# A nanobody against a yippee-like protein, one swap at a time

Let's begin with the surface our nanobody covers on Protein yippee-like from Tremellales. On one side, a short helix runs into a loop that mixes hydrophobic and polar side chains. On the other, a helical stretch presents a tyrosine among charged neighbours.

Here is the target: MGKQYRVYLAGESVFVCRQCGNHLAVGESVISKQFHGQHGRALLVDHAVNVYCGKADEREMRTGKHTVRDVSCKVCHTVLGWKYDLAYEFEQKYKENKYILEREMITERPEGRRDAKPRIEEVAMLSRRSPA

And here is the starting nanobody: EVQLVESGGGLVQAGGSLRLFCAASGFPVSKYVSAWLRQAPGKRREWVALIFEGGTILYAKSVKDRFTISRDNAKNTVSLQMNSLKPEDTAIYFCAKPSSPKSHKIDSWGQGTQVTVSS

Modelled complex:
Amino acid sequence: MGKQYRVYLAGESVFVCRQCGNHLAVGESVISKQFHGQHGRALLVDHAVNVYCGKADEREMRTGKHTVRDVSCKVCHTVLGWKYDLAYEFEQKYKENKYILEREMITERPEGRRDAKPRIEEVAMLSRRSPA
Amino acid sequence: EVQLVESGGGLVQAGGSLRLFCAASGFPVSKYVSAWLRQAPGKRREWVALIFEGGTILYAKSVKDRFTISRDNAKNTVSLQMNSLKPEDTAIYFCAKPSSPKSHKIDSWGQGTQVTVSS
Repeated sequence: MGKQYRVYLAGESVFVCRQCGNHLAVGESVISKQFHGQHGRALLVDHAVNVYCGKADEREMRTGKHTVRDVSCKVCHTVLGWKYDLAYEFEQKYKENKYILEREMITERPEGRRDAKPRIEEVAMLSRRSPA
Repeated sequence: EVQLVESGGGLVQAGGSLRLFCAASGFPVSKYVSAWLRQAPGKRREWVALIFEGGTILYAKSVKDRFTISRDNAKNTVSLQMNSLKPEDTAIYFCAKPSSPKSHKIDSWGQGTQVTVSS
């Protein structure tokens, strides 16, 4: 068992896990709000924190074949969306290494300290024993 | 009528610069993701730079820090400033967009403009 680190984001807005409130992405990381996931609307984001990825899985999507990994909240293990590892269509490769966060699984909160800097806090909780 | 017309290509020596222009008509560039794609001889088309409806920009790793995409909503144009050009940048460059503002499949493009970088 290793120590866990939880990142606390700052900015004009922060997206958090709807289930547990854990910070996931700053508003500035949002590339587009016009994506779709399994449960409706989704965000394409450049970077997400406090998450872990599952196994690579090939999926046939509306925009073509992709290799993706489920993305889960590090604290409550809710599946939040997926990370694109590979897009097989050249016109879709801009998605590689980007994240889909399903709007149904997240919520946006105004961060109370707009000029505050992100911080990392060591927390006394167990790492996931079987990361996916 | 929806059209994308690329211009500004030409022959340039390695290390030089070119600026490409895309004139869009029939739709507002501000509501769509706009992309520059390129296709070198014998290779598949690849994305180069994108500007999303909200202004976020992505660059392919091979052109980051050398190319700059921009959008002029008033003129309904998209531009690509290409600096420090290399022979491997030689390609036909296409201005591209999805078929609808909410699509993320970039599947419509113009006829392209040739960029040739000599060593």

We number residues sequentially along each chain, without an antibody numbering scheme. Every structure and every effect on binding we discuss comes from computation, not from experiment.

At the start, the binder's W47, L50, F52, L58 and I106 gather around target Y94. Binder E53 and T56 in CDR2, with H104 in CDR3, meet the target loop between V30 and F35. This design is our first lead.

## 1. K to Y at position 102

One would expect the variant with K to Y at position 102 to bind the target more tightly than the starting design. The CDR3 lysine only grazes target Q34, whereas tyrosine rests against both Q34 and H36, plausibly because a flat ring offers more surface. Binder E53 also gains contacts with target S32 and the K33 backbone, though binder H104 loses a backbone hydrogen bond to target Y94. This variant becomes the current lead.

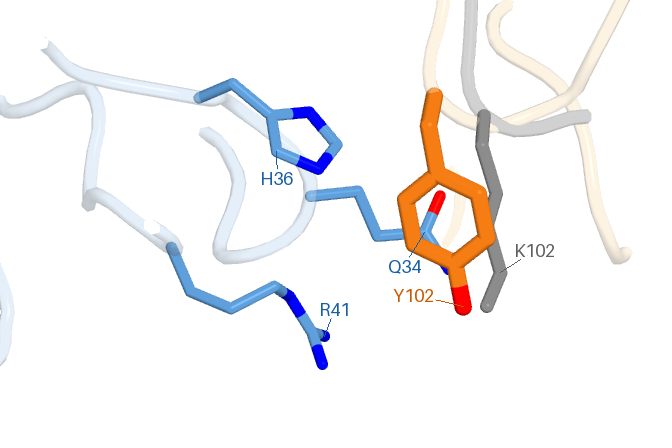
K to Y at position 102, with the old side chain in gray, the new one in orange, and target Q34, H36 and R41 in blue. The close-ups each come from a single predicted structure, whose polar contacts are dashed; only those that persist from model to model count as bonds in the text.

## 2. E to Y at position 53

If we swap E to Y at position 53, the complex is predicted to form far less readily. The glutamate hydrogen-bonds to target S32 and the K33 backbone, and lies against Q34. With tyrosine, no reliable binding arrangement emerges, so we can only infer that a bulky ring cannot replace the carboxylate. We keep E53.

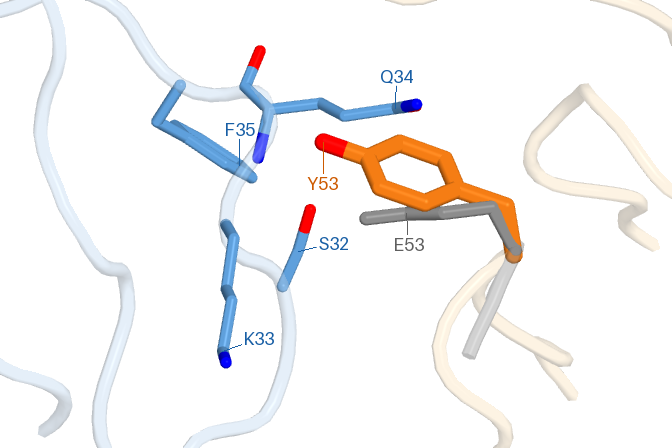
E to Y at position 53, laid onto the earlier design's pose beside target S32, K33, Q34 and F35.

## 3. T to I at position 56

Swapping T to I at position 56 probably impairs binding, according to the prediction. Both side chains touch target I31, but isoleucine lacks the hydroxyl that bonds to the target's V30 backbone. That missing bond is a likely cause, although binder W47 also loses contact with target K93. The lead stands.

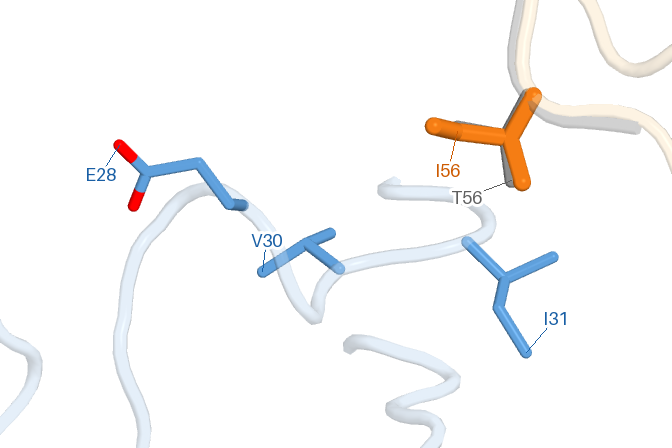
T to I at position 56, near target E28, V30 and I31.

## 4. F to W at position 52

With F to W at position 52, we would expect much weaker binding than the current lead's. The phenylalanine nestles among target I31, S32 and Y94, bridging the two sides of the site. The tryptophan variant cannot be placed with confidence, perhaps because its double ring is too large. F52 stays.

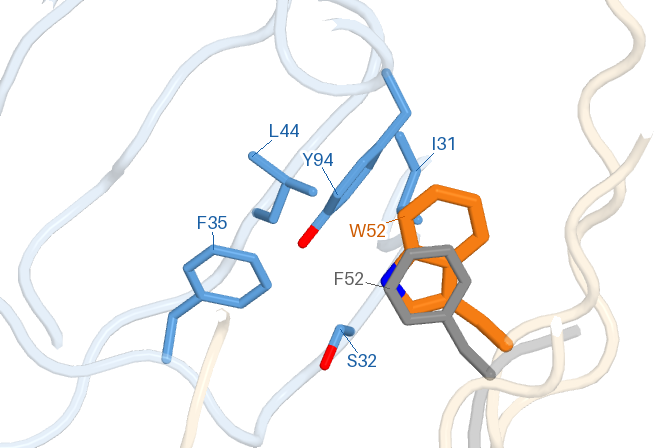
F to W at position 52, with target I31, S32, F35, L44 and Y94.

## 5. Y to A at position 102

If the binder goes from Y to A at position 102, the modelled complex forms less readily. Tyrosine lies against target Q34 and H36, while alanine hardly reaches either. This suggests that the ring contributes something of its own, beyond removing the original lysine. We keep the tyrosine.

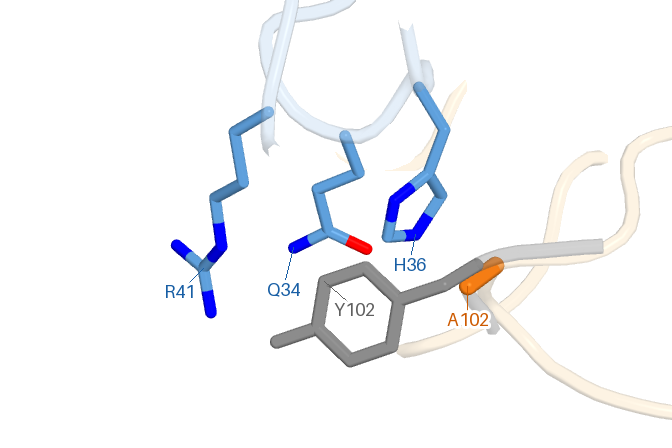
Y to A at position 102, near target Q34, H36 and R41.

## 6. Y to L at position 102

Y to L at position 102 is predicted to impair binding. Leucine trades the ring's packing for glancing contacts with target Q34, H36 and R41, and binder E53 loses its packing against target S32 and its bond to the K33 backbone. Being hydrophobic is apparently not enough here, and the lead is unchanged.

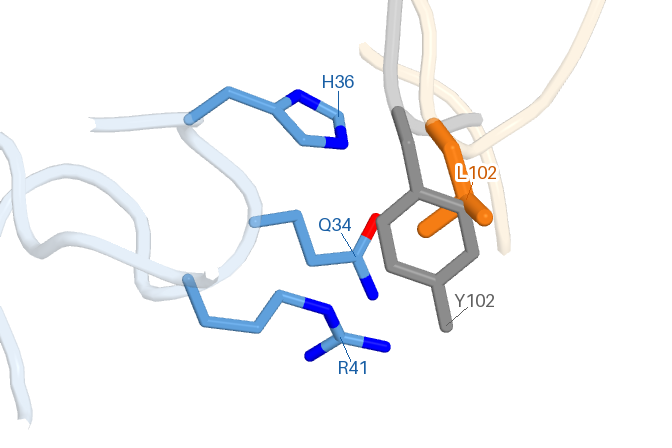
Y to L at position 102, beside target Q34, H36 and R41.

## 7. K to N at position 105

One would expect K to N at position 105 to loosen the current lead's hold on the target. This CDR3 lysine skims target R62, T63 and Q92, while asparagine settles against T63. That firmer contact does not explain the poorer result. We retain K105.

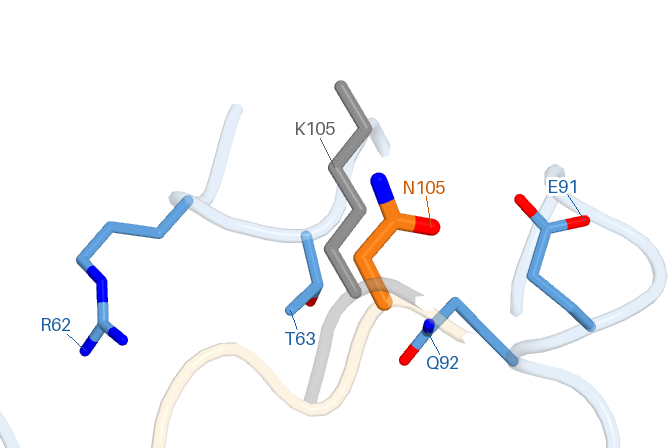
K to N at position 105, with target R62, T63, E91 and Q92.

## 8. T to Y at position 56

Swap T to Y at position 56, and the complex is predicted to form far more readily. Threonine's bond to the target's V30 backbone goes, but tyrosine lies against V30 and I31 and hydrogen-bonds to target D46. It seems to do two jobs, covering a hydrophobic patch with its ring and reaching a carboxylate with its hydroxyl. Binder I106 also picks up contact with target E91. This variant, carrying Y56 and Y102, becomes the current lead.

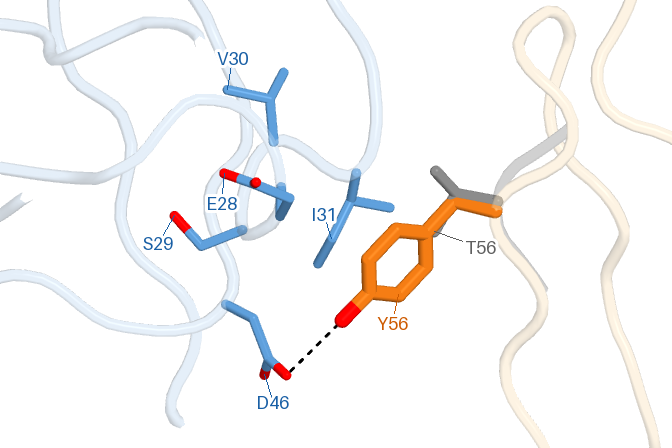
T to Y at position 56, with target E28, S29, V30, I31 and D46.

## 9. Y to N at position 56

Y to N at position 56 sharply impairs predicted binding. Asparagine still touches target I31 and bonds to the V30 and I31 backbone, but gives up the V30 packing and the D46 bond. Elsewhere, binder R45 gains a salt bridge to target E91, while binder E53 loses contacts with target S32 and K33. The new polar contacts seem a poor substitute for tyrosine's surface and reach, so Y56 stays.

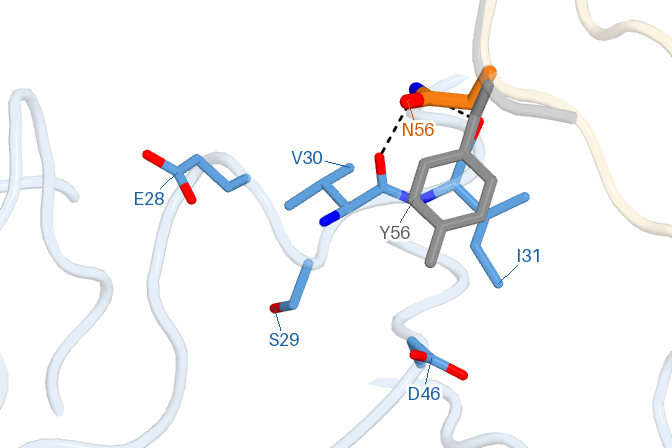
Y to N at position 56, near target E28, S29, V30, I31 and D46.

## 10. S to D at position 103

We would expect the variant with S to D at position 103 to bind about as tightly as the current lead. This CDR3 serine merely brushes target T63, and aspartate finds no lasting partner, so there may be little at stake. Binder W47 loses contact with target K93 at no evident cost. We do not carry the swap forward.

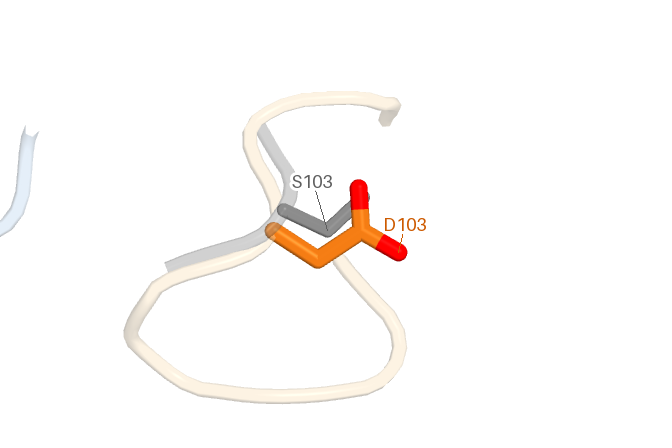
S to D at position 103, with no target residue close enough to draw.

## 11. F to Y at position 52

If we change F to Y at position 52, the complex is expected to form much less readily. We add only a hydroxyl to the ring that meets target I31, S32 and Y94, yet get no trustworthy model of the complex. Perhaps the site has neither room nor a bonding partner for it. We keep F52.

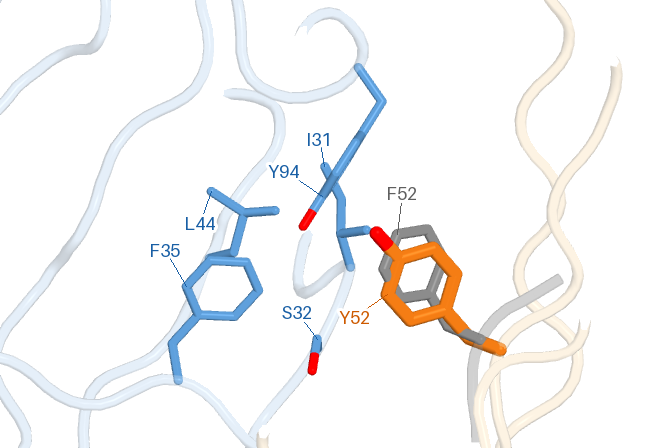
F to Y at position 52, with target I31, S32, F35, L44 and Y94.

## 12. K to L at position 31

K to L at position 31 makes essentially no difference to predicted binding. The CDR1 lysine has only marginal contact with target Q34. Leucine bonds to Q34 through its own backbone, which needs no particular side chain, while binder Y102 loses a hydrogen bond to target R41. These changes may be minor or may cancel, and the lead keeps its lysine.

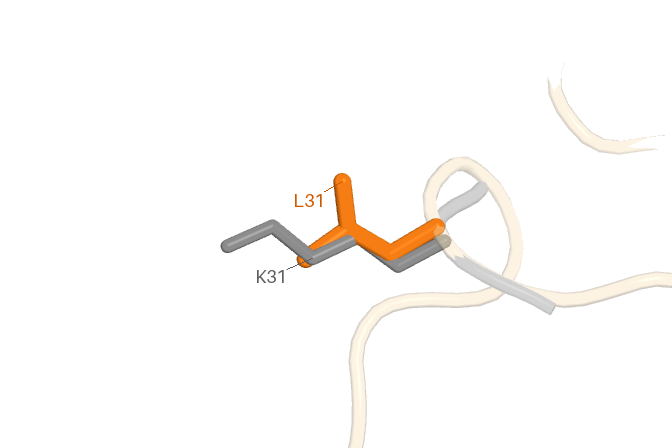
K to L at position 31, with no target residue near enough to be shown.

## 13. H to T at position 104

One would expect the variant with H to T at position 104 to bind more weakly than the current lead. Histidine leans against target Q34 and F35. Threonine keeps the backbone bond to target Q92, adds hydrogen bonds to Q92 and Y94, and touches Y94, but leaves Q34 and F35. Binder Y102 also loses its bond to target R41. The lost loop contacts may outweigh the additions, and H104 stays.

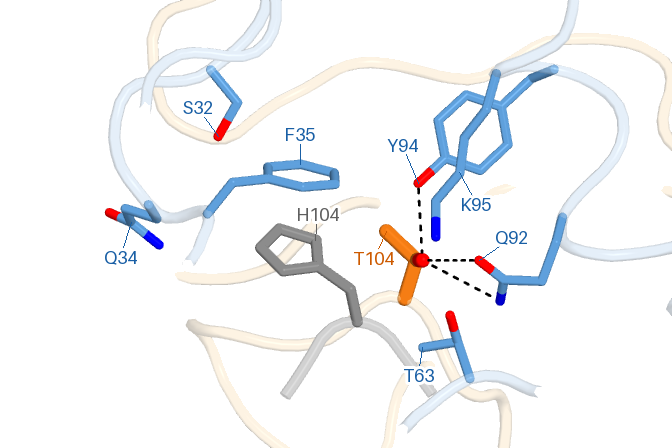
H to T at position 104, among target residues including Q34, F35, Q92 and Y94.

## 14. I to F at position 106

If the binder swaps I to F at position 106, its complex is predicted to form more readily. In the current lead, this CDR3 isoleucine rests against target E91. Phenylalanine instead meets target Y94, plausibly a better partner for an aromatic ring. Binder R45 also gains a salt bridge to target E91, and binder Y102 and K105 gain packing against target F35 and T63, respectively. We take this variant as the current lead.

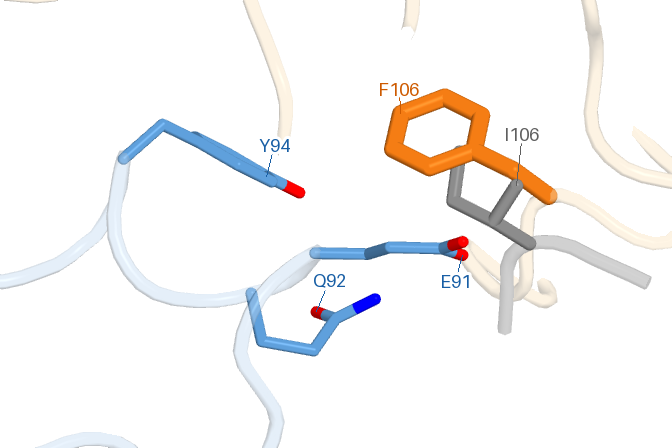
I to F at position 106, beside target E91, Q92 and Y94.

## 15. Y to R at position 102

Y to R at position 102 probably leaves binding about the same, going by the prediction. Tyrosine contacts target Q34, F35 and H36, whereas arginine keeps only Q34. The contacts do not explain the tie, though arginine's long reach and flat tip may partly mimic the ring. Y102 stays.

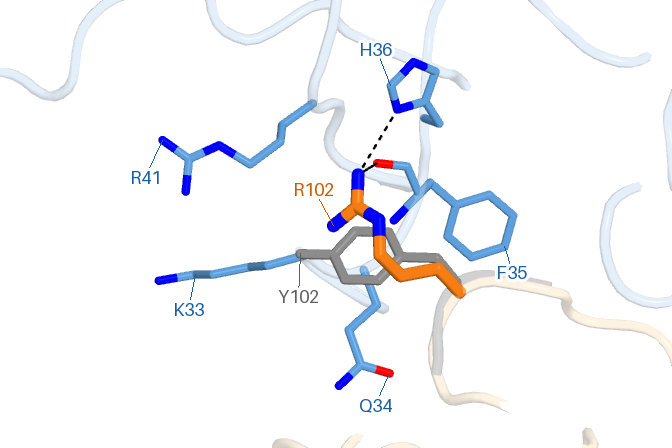
Y to R at position 102, with target K33, Q34, F35, H36 and R41.

## What this target wants from a binder

Our best design combines T to Y at position 56, K to Y at position 102 and I to F at position 106. Its interface is modelled with confidence, and its predicted binding is far better than the starting design's.

Here is its sequence: EVQLVESGGGLVQAGGSLRLFCAASGFPVSKYVSAWLRQAPGKRREWVALIFEGGYILYAKSVKDRFTISRDNAKNTVSLQMNSLKPEDTAIYFCAKPSSPYSHKFDSWGQGTQVTVSS

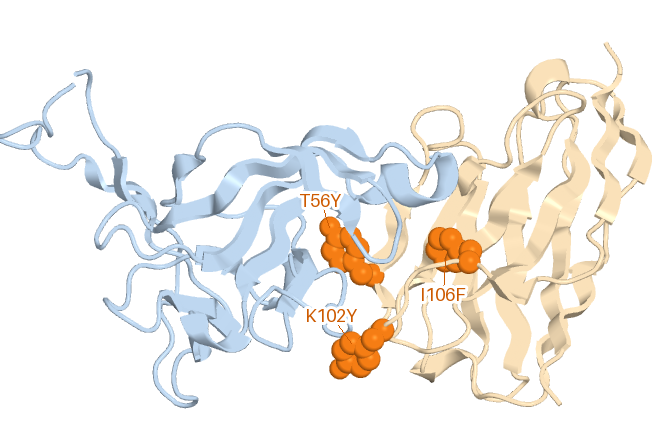
The whole final complex, with the target in pale blue, the binder in pale orange, and side chains that differ from the start as orange spheres.

The predictions favor a hydrophobic cluster around target Y94, built from binder W47, L50, F52, L58 and F106, with binder R45 pairing with target E91 nearby. Of these, only positions 52 and 106 are varied here, and both prefer phenylalanine.

Along the target loop, they favor tyrosine at binder position 56, covering target V30 and I31 while reaching D46, together with the binder's hydrogen-bonding E53 and the ring of its H104. Binder position 102 does best with a long side chain bearing a flat group, either tyrosine or arginine. Lysine beats asparagine at 105, while binder positions 31 and 103 each tolerate the one swap tried.

Above all, the predictions steer us away from enlarging the binder's ring at 52, putting tyrosine at 53, or trading the rings at 56 and 104 for small polar side chains, even when those bring new hydrogen bonds.